Mutating a nanobody against an acyl carrier protein

The surface this nanobody covers is a largely helical patch of an acyl carrier protein from the FCB group of bacteria, where hydrophobic side chains lie among polar and charged ones. Every structure here is computed, and every statement about binding is inferred from those structures rather than measured.

Target: MTEPSQDRVRTGIRDAFRRIAPEVDLESIDPSANLREEADLDSVDALNLIVLLDENLGVEIPESDYDQITTLADMRRYLTARIPGG

Starting nanobody: QVQLVESGGGLVQTGGSLRLSCAASGRTSLIAGMGWFRQAPGKEREFVSSINLLDGQTFYANSVKGRFTISRDNAKNTVYLQMNSLKAEDTAVYYCAAAILLESSYEEEEDFDYWGQGTQVTVSS

This is the structural model for those sequences.
């Protein structure tokens, strides 16, 4: 996976958070901490995040995979492995 | 990623009825809500009706309550607007819109992410 794919993933996540939780500073979040708790996302925010990641990156995340994206580091890894064209 | 195509517009007499259809295609699994807006010449586009595709809750502008009914097909890819007791004031271009995020209601333009091309409804006396 190339560095442009990692840049697309980082941008896609940032853009999703700007829409659902614009007050969150992703650069200040510990990448190994529970993202939902650190960003104070409720259940609707969490579902909307999944929808926006699909919209932004073309990656559909089934409910069975939600335990693989609980931290920012995990989310970046999961999405980088699955973005189209990669 | 979502395309919307309206149909069913036309010319109708006051008191008559029309049924608008909006067919969604593309990444339709992303759609959480669909609705209708309208724009008369020289006016701002205004909300008409919408439906939450997850729970089926419907919303209506006060000016159309009791006259218009929004509904959907079983696949949730098509919504309909049944317009009864039409008035001259209903003359407008009607736009279908689709929202991808879960919201408590779908009544503002900002709630919607995709828009159709519009279909003309003209109500003559």
């Amino acid at each position: 996976m190339t560095e442009p794919s990692q840049d697309r993933v980082r941008t896609g996540i940032r853009d999703a958070f700007r829409r659902i939780a614009p007050e969150v500073d992703l650069e200040s979040i510990d990448p190994s901490a529970n993202l939902r708790e650190e960003a104070d996302l409720d259940s609707v925010d969490a579902l909307n995040l999944i929808v926006l990641l699909d919209e932004n990156l073309g990656v559909e995340i089934p409910e069975s995979d939600y335990d693989q994206i609980t931290t920012l580091a995990d989310m970046r890894r999961y999405l980088t492995a699955r973005i189209p064209g990669g | 990623q979502v395309q919307l195509v309206e149909s069913g517009g036309g010319l109708v007499q006051t008191g008559g009825s029309l049924r608008l259809s909006c067919a969604a295609s593309g990444r339709t699994s992303l759609i959480a809500g669909m609705g209708w807006f309208r724009q008369a010449p020289g006016k701002e586009r205004e909300f008409v009706s919408s439906i939450n595709l997850l729970d089926g809750q419907t919303f209506y502008a006060n000016s159309v309550k009791g006259r218009f009914t929004i509904s959907r097909d079983n696949a949730k890819n098509t919504v309909y607007l049944q317009m009864n007791s039409l008035k001259a004031e209903d003359t407008a271009v009607y736009y279908c819109a689709a929202a991808i995020l879960l919201e408590s209601s779908y009544e503002e333009e900002e709630d919607f992410d995709y828009w159709g091309q519009g279909t003309q409804v003209t109500v003559s006396s």

Residues are numbered sequentially along each chain, without an antibody numbering scheme. Mutations are always in the binder. Each variant is made from, and compared with, the template: the best design so far, initially the starting nanobody.

1. Problem: Y114T changes a CDR3 tyrosine that hydrogen-bonds to target E55. True or false: this variant is predicted to bind less tightly than the template. Solution: True, far less tightly, and the template stays. The binder can no longer be placed reliably on the target. Threonine keeps a hydroxyl but is probably too short to deliver it to E55.

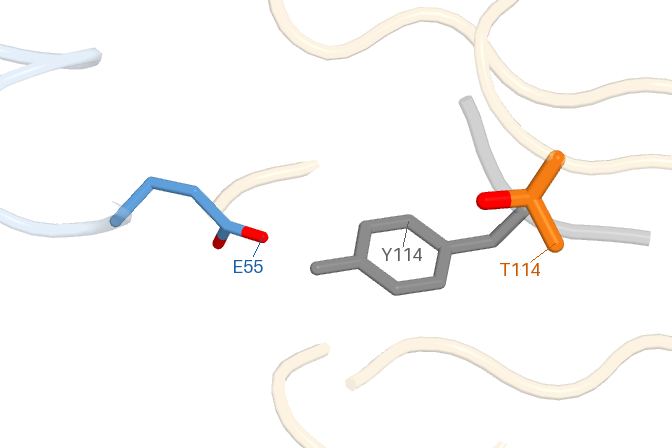
Y114T beside target E55, with the old side chain gray, the new one orange and target residues blue. Each close-up shows one of several predicted models, with close polar atoms joined by dashes; only those that persist from model to model count as bonds in the text.

2. Problem: In CDR3, L101 packs against target R19, N48, V51 and L52, while D113 forms a salt bridge with R19. Is predicted binding better with L101N/D113T? Solution: No, much worse, and the variant is dropped. Its position on the target is uncertain. Asparagine puts a polar group against hydrophobic neighbors and threonine removes the charge that pairs with R19; either could be responsible.

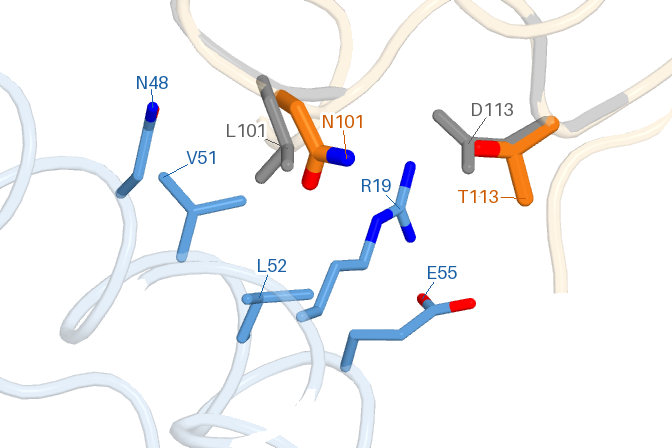
L101N/D113T laid onto the template's pose, with target R19, N48, V51, L52 and E55.

3. Problem: R27K/L101R/D113L changes the same two CDR3 residues, plus R27 in CDR1, which forms a salt bridge with target D54. Does predicted binding get worse or better? Solution: Far worse, so the template stands. No dependable complex emerges. Lysine preserves the charge at 27, so the likelier causes are a positive arginine near target R19 and the loss of R19's acidic partner.

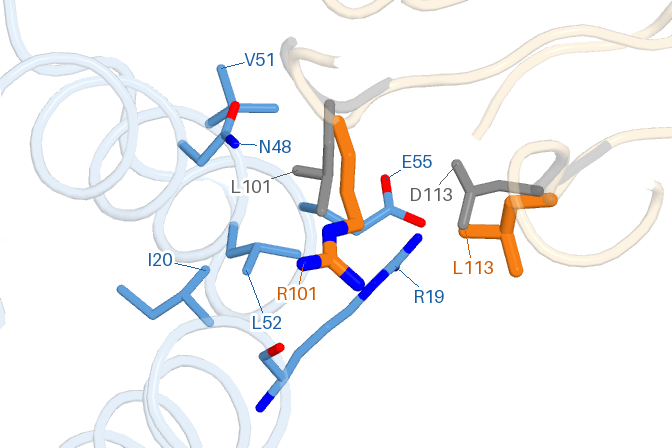
L101R and D113L laid onto the template's pose, with target R19, I20, N48, V51, L52 and E55.

4. Problem: L30 in CDR1 rests against target D54, I100 in CDR3 against V51 and E55, and Y114 hydrogen-bonds to E55. Should we worry about L30F/I100T/Y114R? Solution: Yes, binding is predicted to worsen greatly, and none of it is kept. The pose is unresolved. Arginine could in principle pair with E55, but any such benefit fails to offset this mix of added bulk, added polarity and a lost tyrosine.

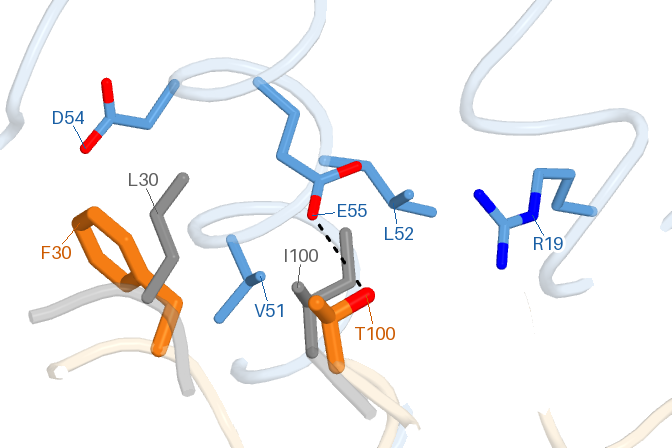
I100T and L30F, with target R19, V51, L52, D54 and E55.

5. Problem: Y114F removes only the hydroxyl from the tyrosine that bonds to target E55. Is the binder improved? Solution: It appears not; predicted binding worsens, and Y114 stays. The pose is again uncertain, which suggests that the hydrogen bond matters. The loss is smaller than with threonine, so the ring may contribute too.

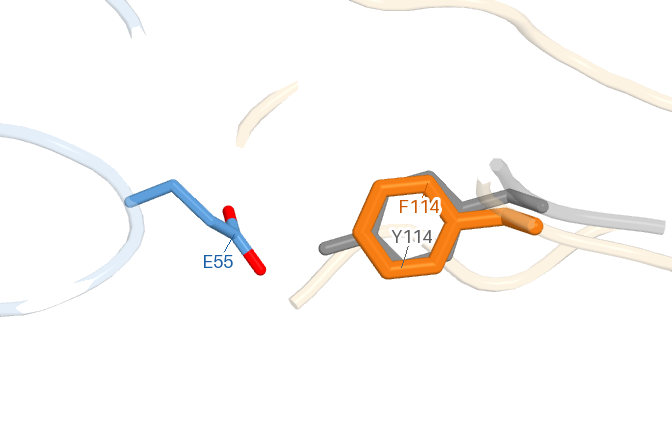
Y114F beside target E55.

6. Problem: R27I/L30V/I100V alters two binder residues that touch target D54 and one that touches V51 and E55. True or false: the variant is expected to bind less tightly than the template. Solution: True, by a wide margin, and it is set aside. No reliable pose is found. Isoleucine cannot form the salt bridge and each valine is one carbon smaller than its predecessor, but these effects cannot be separated.

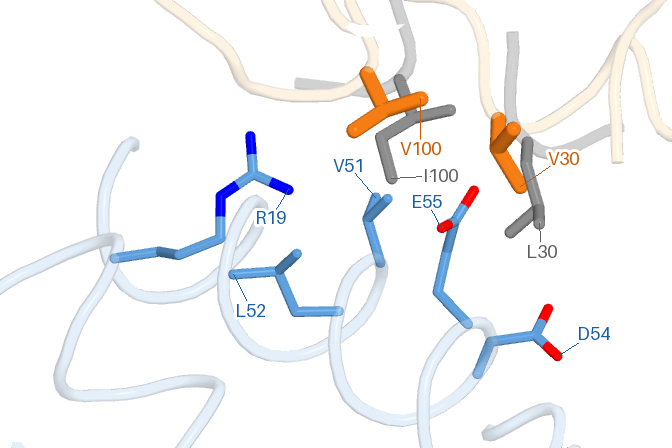
I100V and L30V, with target R19, V51, L52, D54 and E55.

7. Problem: I31 in CDR1 and A99 in CDR3 make no consistent target contact; L102 in CDR3 packs against target L47 and hydrogen-bonds through its backbone to N48. Is predicted binding better with I31L/A99G/L102V? Solution: No, worse, so the template is unchanged. The binder's placement becomes doubtful. Glycine may loosen the loop, or valine, which branches close to the backbone, may disturb the bond to N48.

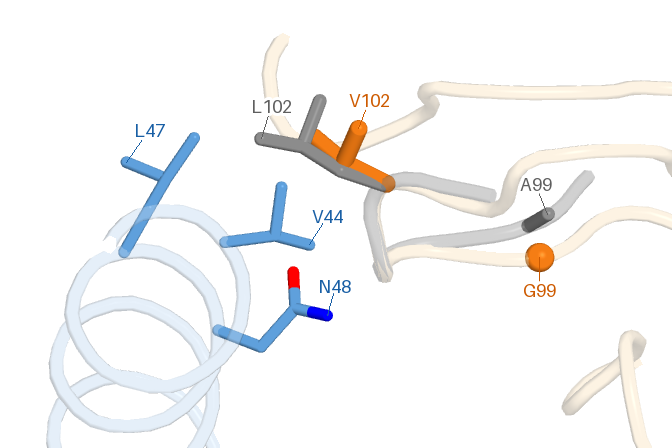
L102V and A99G, with target V44, L47 and N48.

8. Problem: L30V/I100L/L102Q changes the binder residues that touch target D54, V51 and E55, and L47 and N48, respectively. Does predicted binding get worse or better? Solution: Most likely neither, and the template stays. V30 has no consistent contact, L100 touches only E55, and Q102 keeps the backbone bond to N48 without packing on L47. The lost packing may be dispensable, or the mutations may offset one another.

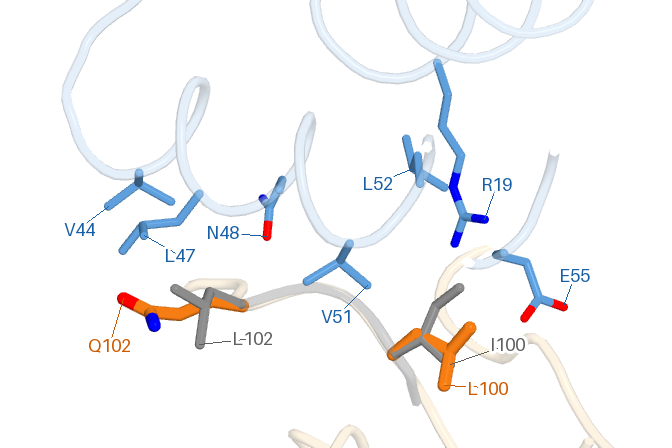
L102Q and I100L, with target R19, V44, L47, N48, V51, L52 and E55.

9. Problem: I100 packs against target V51 and E55, while E103, also in CDR3, has no regular target contact. Should we worry about I100L/E103Q? Solution: No, binding is predicted to improve, and this becomes the template. L100 touches E55 and Q103 remains out of contact. Binder L30 gains target V51, while binder L101 loses V51 and binder L102 loses L47. These shifts do not clearly explain the gain. Removing a negative charge may help against an acidic target, but neither mutation is tested alone.

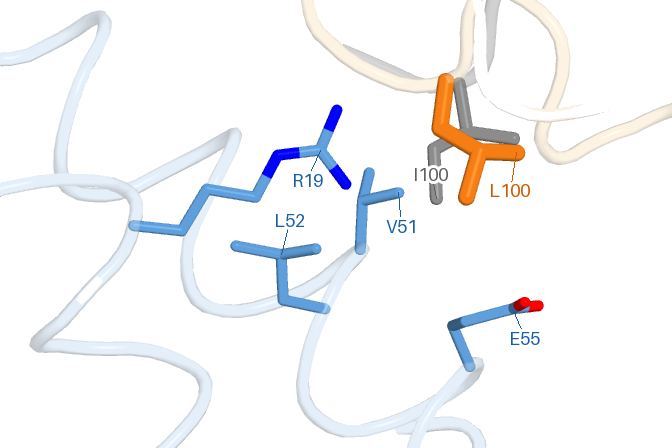
I100L, with target R19, V51, L52 and E55.

10. Problem: S29Y replaces a CDR1 serine that has no steady contact with the target. Is the binder improved? Solution: It appears so; predicted binding is better, and Y29 joins the template. The tyrosine hydrogen-bonds to target D54 and packs against D54 and the loop residue E60. Its length and ring probably let it use surface that serine cannot reach.

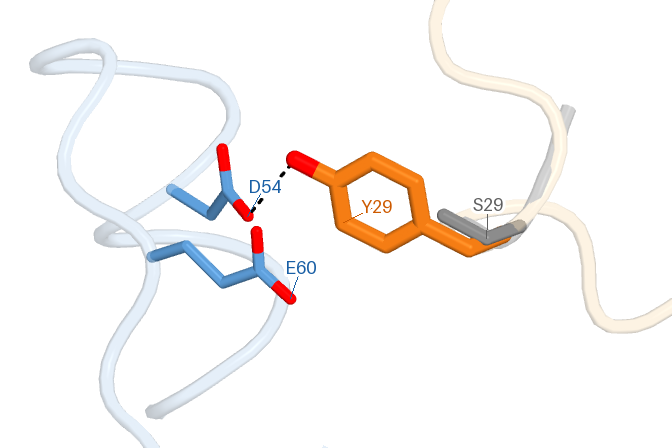
S29Y, with target D54 and E60.

11. Problem: R27K/L54K/S104P changes the arginine paired with target D54, along with binder L54 in CDR2 and S104 in CDR3, neither in regular contact. True or false: the variant is predicted to bind less tightly than the template. Solution: False; it is expected to bind more tightly, and all three are carried forward. K27 keeps the salt bridge, while K54 and P104 stay off the interface, so the contacts leave the gain unexplained. Extra positive charge or a stiffer CDR3 could contribute.

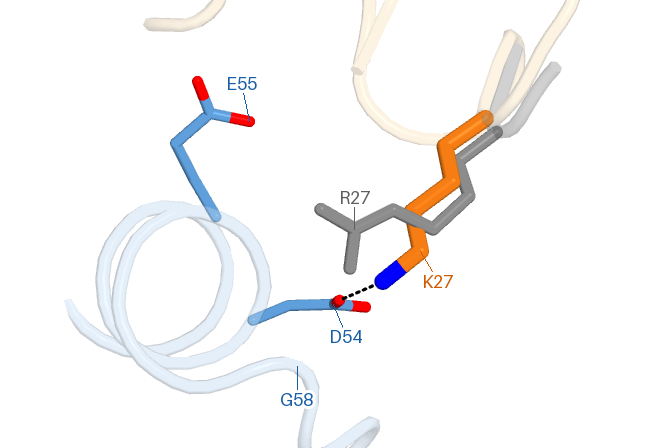
R27K, with target D54, E55 and G58.

12. Problem: Binder L30 now packs against target V51 and D54. Is predicted binding better with L30Y? Solution: No, worse, and leucine stays. Y30 keeps both contacts and adds a hydrogen bond to D54, but neighboring Y29 loses its own bond and its packing on D54 and E60. The new ring seems to displace a more useful one.

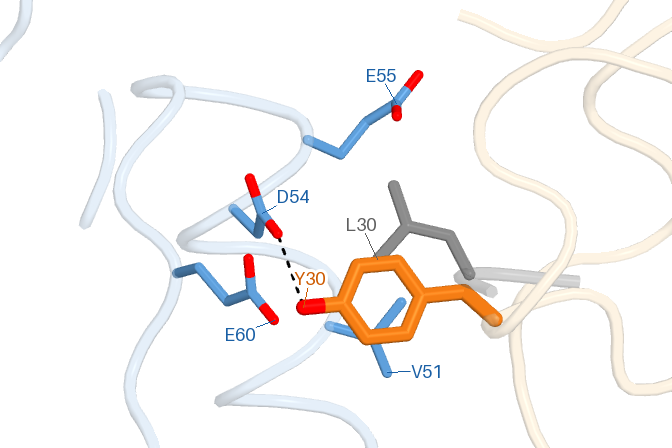
L30Y, with target V51, D54, E55 and E60.

13. Problem: In the template, L101 packs against target R19, N48 and L52; L102 touches V44 and bonds through its backbone to N48. Does predicted binding get worse or better with L101F/L102M? Solution: Much worse, and both leucines remain. The complex cannot be modelled with confidence. Both replacements are hydrophobic, so shape is the likely issue, perhaps a ring too large for the space at 101.

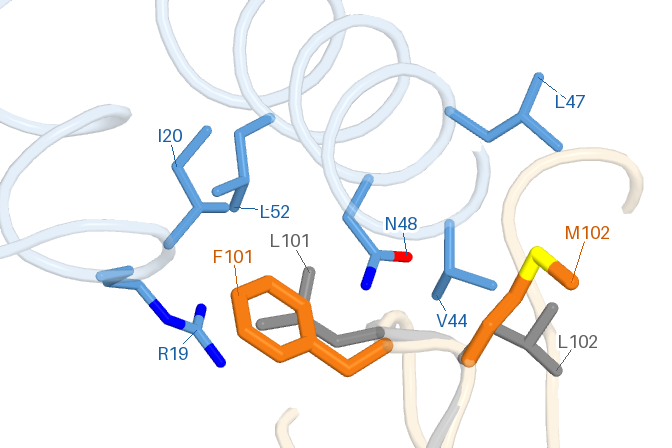
L101F/L102M, with target R19, I20, V44, L47, N48 and L52.

14. Problem: Binder Y29 hydrogen-bonds to target D54 and lies against D54 and E60. Should we worry about Y29W? Solution: Yes, binding is predicted to weaken, so tyrosine stays. Tryptophan only grazes the two acids. It lacks the hydroxyl, and its larger ring system apparently fits less well.

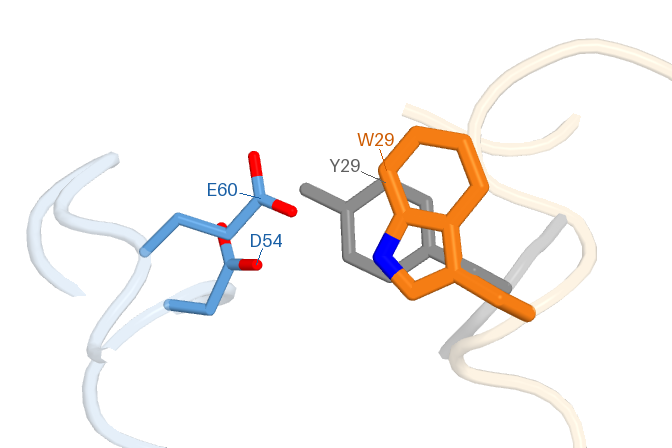
Y29W, with target D54 and E60.

15. Problem: L30 packs against target V51 and D54, and Y114 both bonds to and packs against E55. Is the binder improved by L30F/Y114E? Solution: It appears not; predicted binding falls sharply, and the variant is dropped. E114 puts a negative charge close to target E55, and F30 touches only V51. Binder Y29 stops packing on D54, although binder L102 regains L47. Repulsion in place of a hydrogen bond is a likely cause, and a ring at 30 may again disturb Y29.

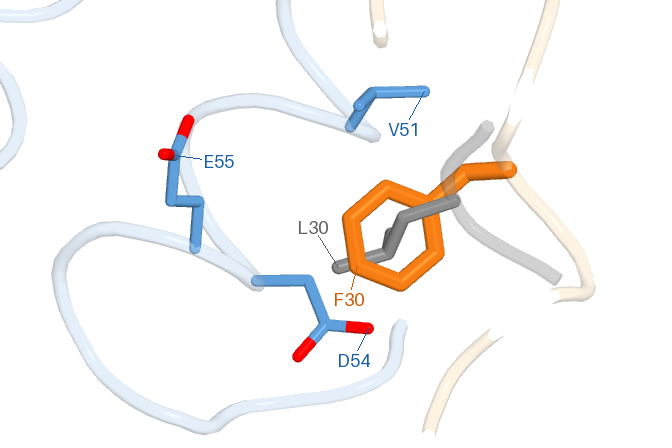
L30F, with target V51, D54 and E55.

16. Problem: L102F changes the leucine that touches target V44 and bonds through its backbone to N48. True or false: the variant is expected to bind less tightly than the template. Solution: True, and L102 stays. Phenylalanine keeps both interactions, so the contacts do not account for the loss. The ring may simply sit less comfortably there.

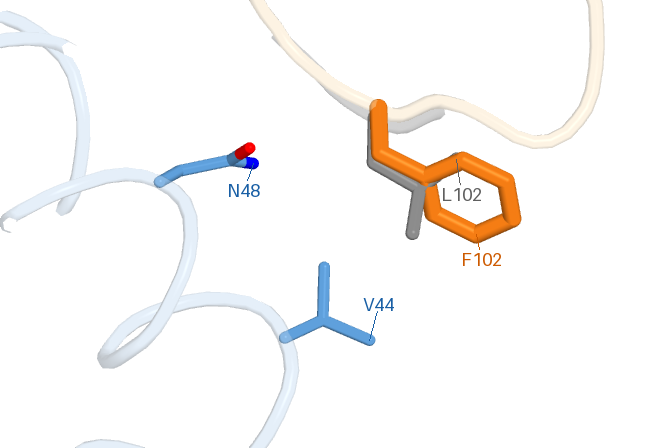
L102F, with target V44 and N48.

17. Problem: L30H/L101H/L102T replaces three leucines that together touch target R19, V44, N48, V51, L52 and D54. Is predicted binding better? Solution: No, far worse, and the template holds. No trustworthy pose remains. Three more polar side chains probably suit the partly hydrophobic patch poorly, though their shares of the loss are unknown.

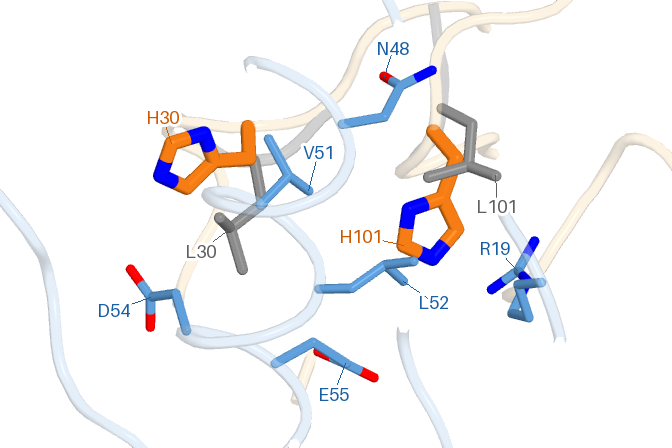
L30H and L101H laid onto the template's pose, with target R19, N48, V51, L52, D54 and E55.

The best design is variant 11, which carries R27K/S29Y/L54K/I100L/E103Q/S104P. It is predicted to bind far better than the starting nanobody, and its interface is modelled with confidence.

Final nanobody: QVQLVESGGGLVQTGGSLRLSCAASGKTYLIAGMGWFRQAPGKEREFVSSINLKDGQTFYANSVKGRFTISRDNAKNTVYLQMNSLKAEDTAVYYCAAALLLQPSYEEEEDFDYWGQGTQVTVSS

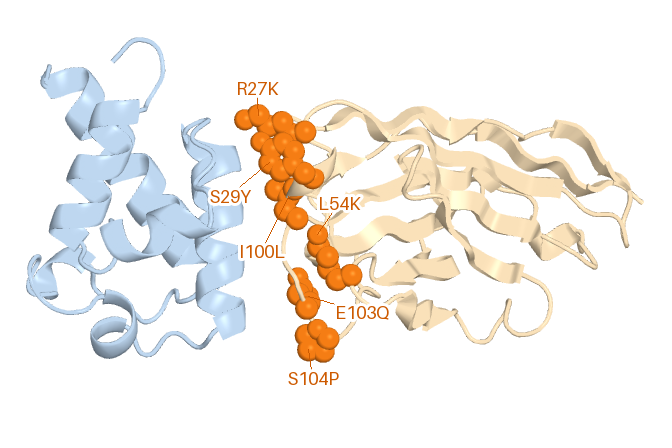
The final complex, with the target pale blue, the binder pale orange and side chains that differ from the start as orange spheres.

For this target, the predictions favor leucines over the middle of the patch and polar partners for its charged residues. In CDR3, L100 packs against target E55, L101 against R19, N48 and L52, and L102 against V44, with a backbone bond to N48. Binder D113 supplies an acid for target R19, and Y114 a ring and hydroxyl for E55. In CDR1, they favor a positive residue at 27 for target D54, tyrosine at 29 for D54 and E60, and leucine at 30 for V51 and D54.

They argue against replacing Y114, especially with an acid, against tryptophan at 29, and against rings at 30 or 102. Every variant that changes L101 or D113 is predicted to bind far worse, although each carries other mutations too. A new hydrogen bond is worth judging by what its neighbors lose in making room for it.